# Swapping side chains in a minibinder against ATG12

The target is the ubiquitin-like protein ATG12 from Stramenopiles.

Target sequence: MSDPSSENANTNGQGNPAAEEKVKVHFVAVGSAPMMKKTKFQIGADQRFSSVITFLRKILKLSGTGSSLFLYCNSAFAPGPDECVGDLRDCFNVRGELVINYSLQEAWG

Starting binder sequence: GMLSPPVRAELRALLTQLAAAINEDEELSQAVKNHLKRLILRVKAALKTPDAARYIRAIEDLYREVRRLSDSPEEGRLVREIRRTIYENS

In silico complex, binder last:
Amino acid sequence: MSDPSSENANTNGQGNPAAEEKVKVHFVAVGSAPMMKKTKFQIGADQRFSSVITFLRKILKLSGTGSSLFLYCNSAFAPGPDECVGDLRDCFNVRGELVINYSLQEAWG
Amino acid sequence: GMLSPPVRAELRALLTQLAAAINEDEELSQAVKNHLKRLILRVKAALKTPDAARYIRAIEDLYREVRRLSDSPEEGRLVREIRRTIYENS
């Protein structure tokens, strides 16, 4: 099997046998938020949730716009930006996937 | 202070096991499951710091709430083991 797209081929974080563990993230649009053609992505388990936010804003072409974007874990709570993606998956996965709802409007209560 | 890497790895594994047991506990409402899992996240975050007061406070909150909200012997044993391991190594 070819390695060209493997994180191991990059060797960043060398000495780290499972260092580039990935989390399957499934983005689900809520309300008027734009739907995407591709909704499932692999994101590094060691990354902070702020990276998920930045990544999604880039895909939705909201980078630098100041537009509001709200992300919720499994329709249950808004993760803090410093929370670890792997920890969120461990606690809140749905059949191994971290489901992240996104909305252009804040959903409280 | 900072807990050693092997102790942190052990604690992370126990916390993940506790989250899994909570997820499968049919006696808990989804709201209770989410509440307890957020407390688990707080412990995991605090263990990354040298601030013993922070991770002791986090485990005491988790321990208290698991005892109050769960009747599961497995969840009780796991949270007691996590708490014991923190105190023995802090």

All the structures and binding outcomes here are computed predictions, and none has been measured.

The first swap is Leu41Glu, on the binder's second helix, where leucine lies against the target's Phe77, Asp87, Leu88, Cys91 and Phe92. This variant is predicted to be a far weaker binder than the starting design, which remains the baseline. The model cannot place it on the target with confidence. The patch is mostly hydrophobic, and burying a charged glutamate there probably costs too much.

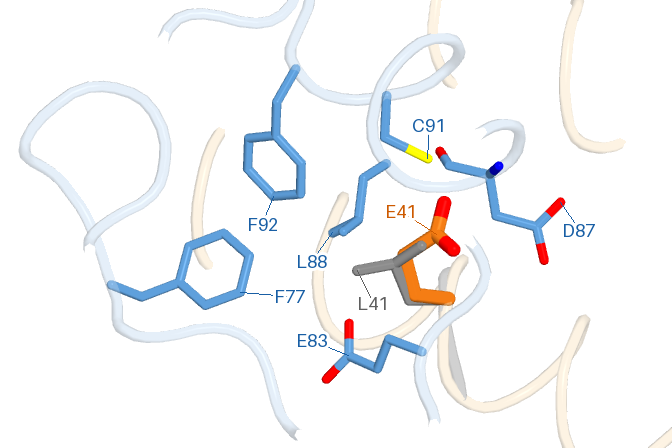
Leu41Glu laid onto the baseline's pose near target Phe77, Leu88, Cys91 and Phe92, with the old side chain gray, the new one orange and target residues blue. Each close-up shows one of several predicted models, with close polar atoms joined by dashes; the text goes by what most predictions agree on, which may be fewer bonds.

Let's talk about Lys48Tyr, further along the same helix, where lysine forms a salt bridge with the target's Asp87. The swap hurts predicted binding. Tyrosine finds no lasting contact, and the likely cost is the lost pairing of opposite charges.

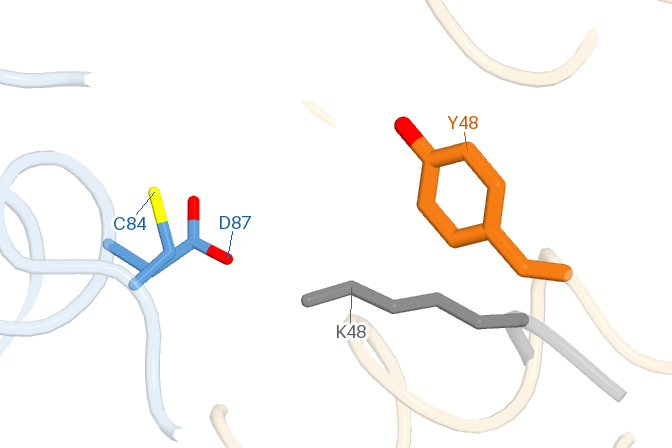
Lys48Tyr with target Cys84 and Asp87.

Leu41His returns to the leucine that rests on the target patch around Phe77 and Leu88. If this swap is made, the binder is expected to bind far worse. No reliable bound arrangement emerges. Histidine is usually neutral, which suggests that a polar ring can upset this spot even without a full charge.

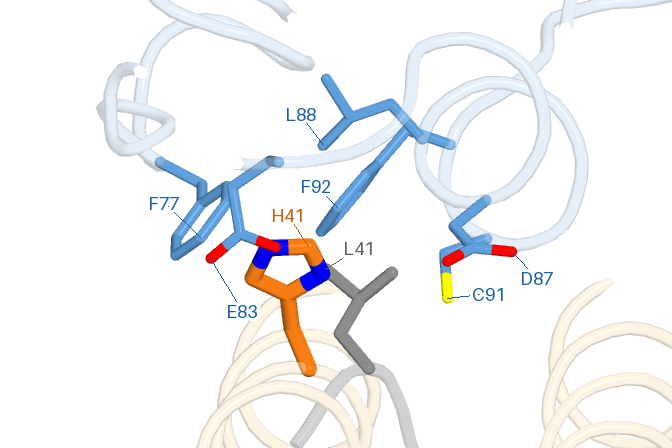
Leu41His among target Phe77, Asp87, Leu88, Cys91 and Phe92.

Leu41Lys replaces the same leucine, with its mostly greasy set of target neighbors. Given this swap, the model expects greatly diminished binding. Again it cannot settle on how the proteins meet. Lysine has a long hydrocarbon stem, but that apparently cannot make up for bringing a charged tip into the patch.

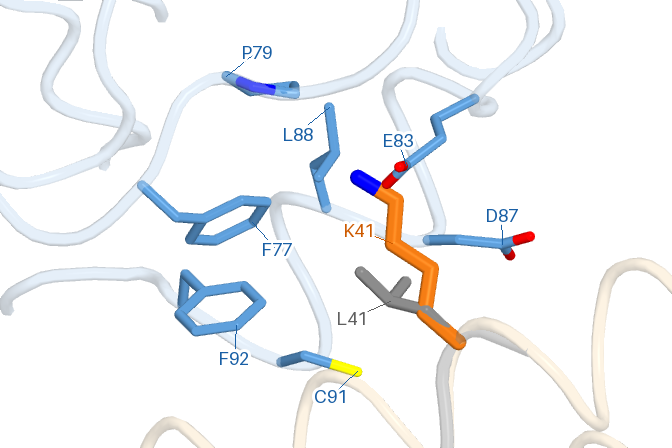
Lys from Leu41Lys laid onto the baseline's pose, near target Phe77, Leu88, Cys91 and Phe92.

Lys44Arg changes a second-helix lysine that leans on the target's Asp87 and forms a salt bridge with Asp90. This variant is a weaker binder than the baseline in the prediction. Yet arginine touches both aspartates and forms salt bridges with them, and the binder's Leu41 gains contact with target Glu83. The contacts don't explain the loss, a reminder that extra salt bridges need not make a better design.

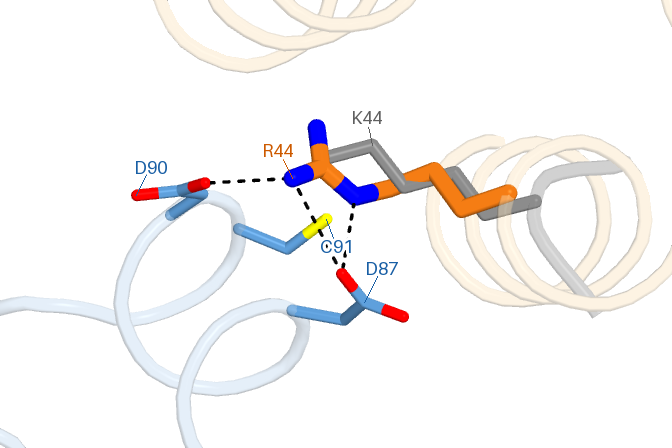
Lys44Arg with target Asp87, Asp90 and Cys91.

Consider Leu47Ile, at a second-helix position with no consistent contact with the target. It helps predicted binding and becomes part of the baseline. Isoleucine makes no lasting contact either, but the binder's Lys44 now reaches target Cys91. Moving the side chain's branch closer to the backbone may adjust how the helix sits, which would make the benefit indirect.

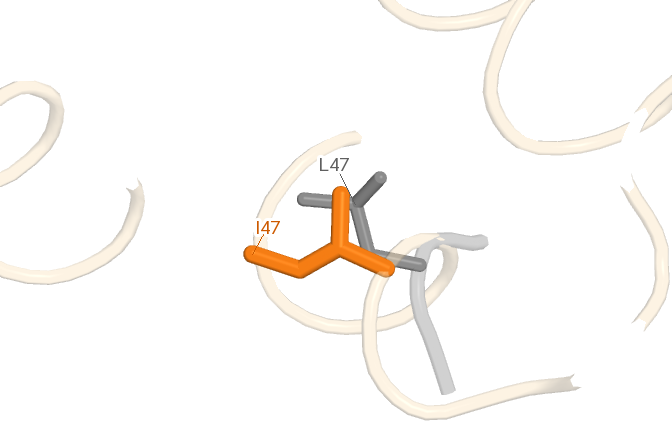
Leu47Ile, with no target residue close enough to draw.

Arg12Tyr is on the first helix. In the new baseline, this arginine forms salt bridges with the target's Glu21 and Asp90 while sitting near its like-charged Arg89. With tyrosine here, the binder is predicted to bind far worse. The ring has no regular partner on the target, and the binder's Lys44 loses its contact with target Cys91. A flexible, positive side chain probably suits this largely acidic area better than a stiff, neutral ring.

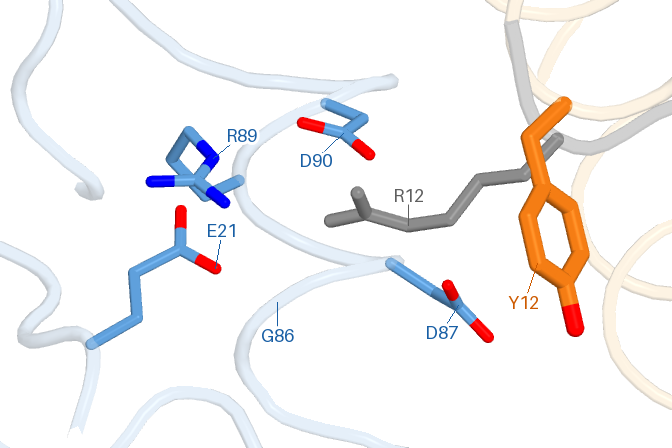
Arg12Tyr with target Glu21, Asp87, Arg89 and Asp90.

Ala45Ser adds a hydroxyl to a second-helix alanine that only grazes the target's Asp87. The model expects essentially unaltered binding, so the baseline keeps alanine. Serine does form a hydrogen bond to target Glu83, but this may simply replace bonds that both groups would otherwise make with water.

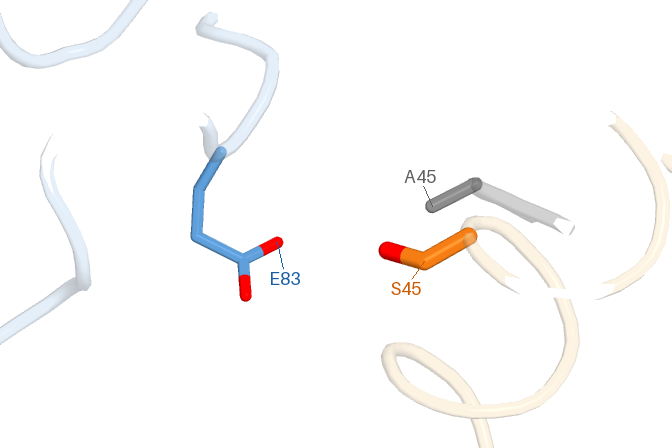
Ala45Ser with target Glu83.

Leu41Thr puts a smaller, branched residue in place of the leucine that meets target Phe77, Asp87, Leu88, Cys91 and Phe92. The variant is computed to be a much weaker binder than the baseline, and its position on the target is uncertain. Threonine is likely too short and too polar to fill the space. Like glutamate, histidine and lysine, it lacks leucine's wholly nonpolar side chain.

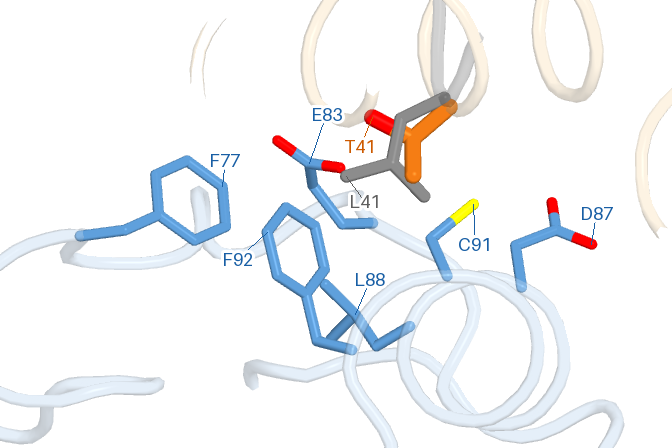
Leu41Thr laid onto the baseline's pose, near target Phe77, Leu88, Cys91 and Phe92.

Now take Asn23Leu, on the first helix, where asparagine just brushes the target's Cys91. It hurts predicted binding badly. Leucine holds no steady contact, though losing so light a touch hardly explains so large a drop. One possibility is that this position needs a polar group, since an amide can form hydrogen bonds that leucine's side chain cannot.

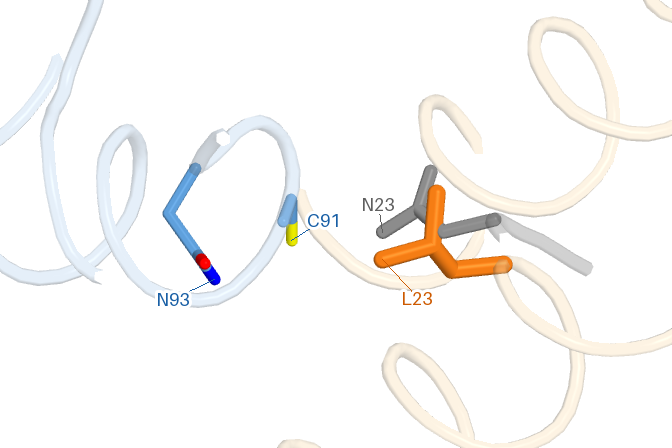
Asn23Leu with target Cys91 and Asn93.

Ile40Val trims one carbon from a second-helix residue that rests against the target's Cys91. If this swap is made, the binder is expected to bind better, and valine joins Ile47 in the baseline. It touches the same cysteine, so the contacts offer no clear reason. Perhaps the smaller side chain lets the helix settle more comfortably while keeping the spot hydrophobic.

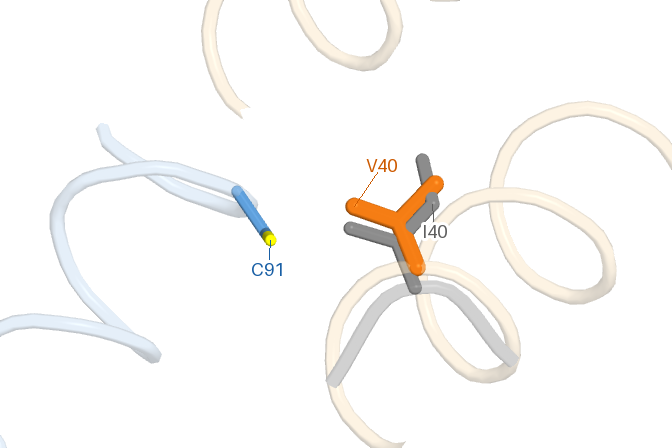
Ile40Val with target Cys91.

Ala19Arg replaces a first-helix alanine that also sits against target Cys91. Given this swap, the model expects sharply diminished binding. Arginine keeps the cysteine contact and hydrogen bonds to the backbone of target Asp90, while the binder's Arg38 picks up target Phe92. However, the binder's Arg12 loses its salt bridges to target Glu21 and Asp90 and is no longer near Arg89. A long side chain in a tight space may shift the first helix.

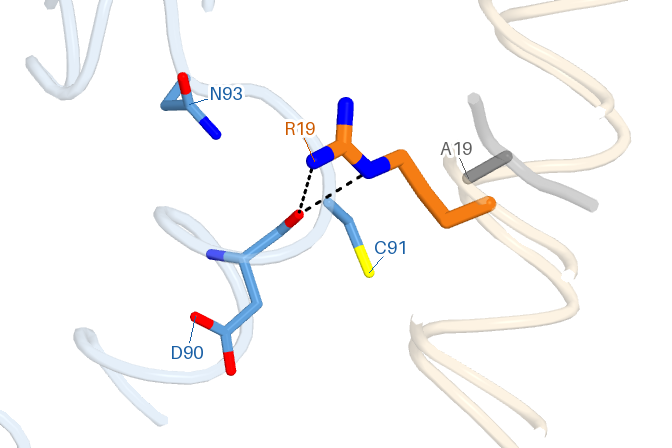
Ala19Arg with target Asp90, Cys91 and Asn93.

Lys37Ile changes a second-helix lysine that, in the current baseline, lies along the target's Cys91 and Phe92. This variant is predicted to be a far stronger binder, and it becomes the baseline. Isoleucine keeps those contacts and adds target Phe77. Elsewhere, the binder's Asn23 and Asn34 gain hydrogen bonds to the target backbone at Cys91 and Ala76, respectively, and its Gln30 meets Ala76, although its Val40 loses touch with Cys91. A compact, nonpolar side chain likely suits the aromatic rings better than lysine does, letting nearby polar groups come into bonding range.

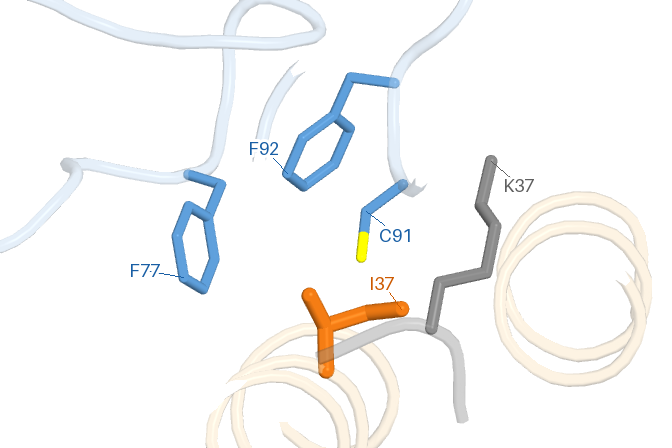
Lys37Ile with target Phe77, Cys91 and Phe92.

Let's turn to Thr16Ser, which removes a methyl group from a first-helix threonine resting on the target's Asp90. It leaves predicted binding about the same and is not carried forward. Serine only skims that aspartate, while the binder's Asn23 gains contact with target Phe92. Either the methyl contributes little or the small changes offset each other.

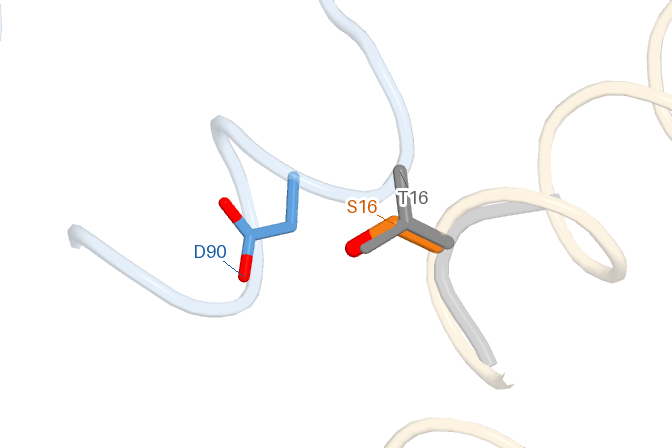
Thr16Ser with target Asp90.

Arg12Lys revisits the arginine that pairs with the target's Glu21 and Asp90, close to its Arg89. With this swap, the binder is expected to bind about equally well, and the baseline keeps arginine. Lysine stays near target Arg89 but makes neither salt bridge. Set beside the tyrosine variant, this suggests that positive charge or flexibility matters more here than those particular pairings.

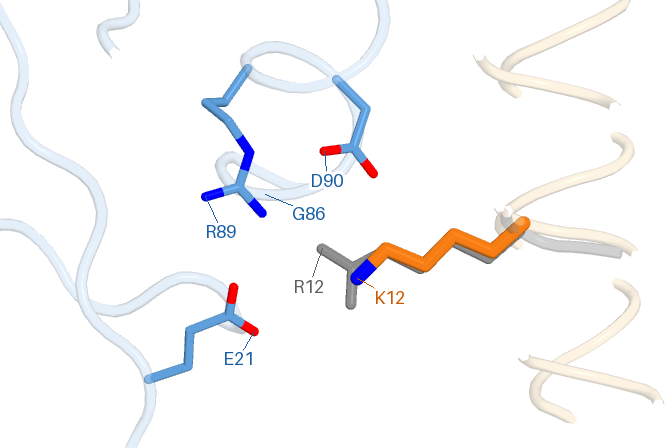
Arg12Lys with target Glu21, Arg89 and Asp90.

Lys44Phe replaces a lysine that now lies across the target's Asp87, Asp90 and Cys91, with a salt bridge to Asp90. The model expects binding to be roughly unaltered, so lysine stays. Phenylalanine covers the same residues without the salt bridge. Meanwhile, the binder's Arg12 trades target Glu21 for Asp87, and its Asn23 reaches target Phe92. Charge seems dispensable at position 44, perhaps because the ring's packing and these adjustments compensate.

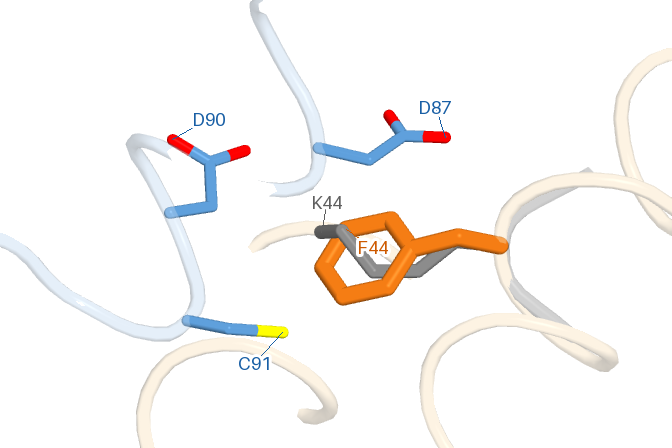
Lys44Phe with target Asp87, Asp90 and Cys91.

Ala19Leu puts a larger hydrophobic residue where the binder's alanine meets target Cys91. The variant is modelled as a far weaker binder than the baseline. Leucine still touches the cysteine, and the binder's Lys44 gains a salt bridge with target Asp87, but its Thr16 and Leu41 lose contact with target Asp90 and Cys91, respectively. Since arginine and leucine differ so much in chemistry, bulk is the likely shared problem.

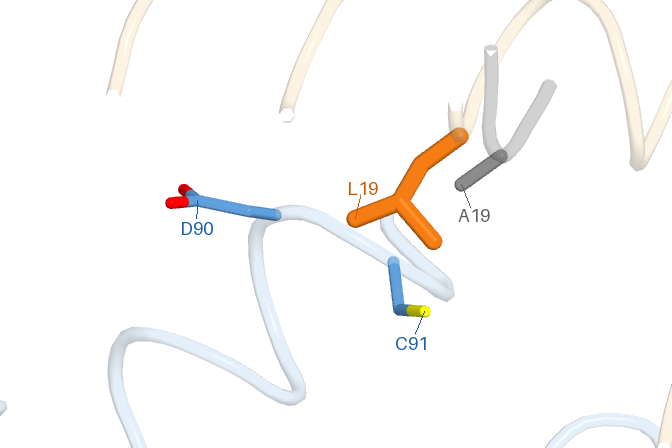
Ala19Leu with target Asp90 and Cys91.

The best design overall is Lys37Ile/Ile40Val/Leu47Ile. It is predicted to bind far better than the starting design, and its interface is modelled with confidence.

Final binder sequence: GMLSPPVRAELRALLTQLAAAINEDEELSQAVKNHLIRLVLRVKAAIKTPDAARYIRAIEDLYREVRRLSDSPEEGRLVREIRRTIYENS

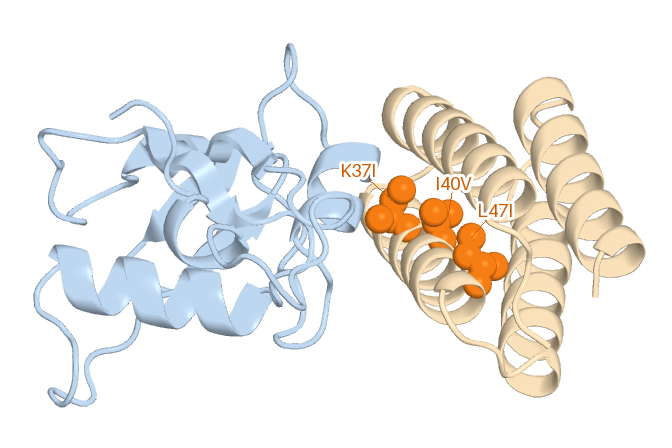
The final complex, with the target pale blue, the binder pale orange and the Lys37Ile/Ile40Val/Leu47Ile side chains as orange spheres.

The predictions favor a binder that covers the target's Phe77, Leu88, Cys91 and Phe92 with nonpolar side chains from its second helix. Leucine at binder position 41 is central, and every charged or polar replacement tried there fares far worse. Isoleucine at 37 extends that hydrophobic surface and gives the largest predicted gain. Valine at 40 and isoleucine at 47 are also preferred, possibly for how they seat the helix, since neither keeps a steady target contact in the final design.

Around this center, the predictions favor a small residue at binder position 19, where alanine beats both larger options, and asparagine over leucine at 23, where the final design hydrogen bonds to the target backbone. Facing the target's acidic Glu21, Asp87 and Asp90, they favor flexible, positive side chains: arginine or lysine at binder position 12, and lysine at 48. There is more freedom at 16 and 45, which accept serine, and at 44, which accepts phenylalanine but does worse with arginine.

The swaps to avoid, on these predictions, are those that put polarity at 41, bulk at 19, leucine at 23, or tyrosine in place of the positive residues at 12 and 48. An added hydrogen bond or salt bridge is not enough by itself to improve predicted binding, which appears to depend more on a comfortable fit over the target's hydrophobic patch.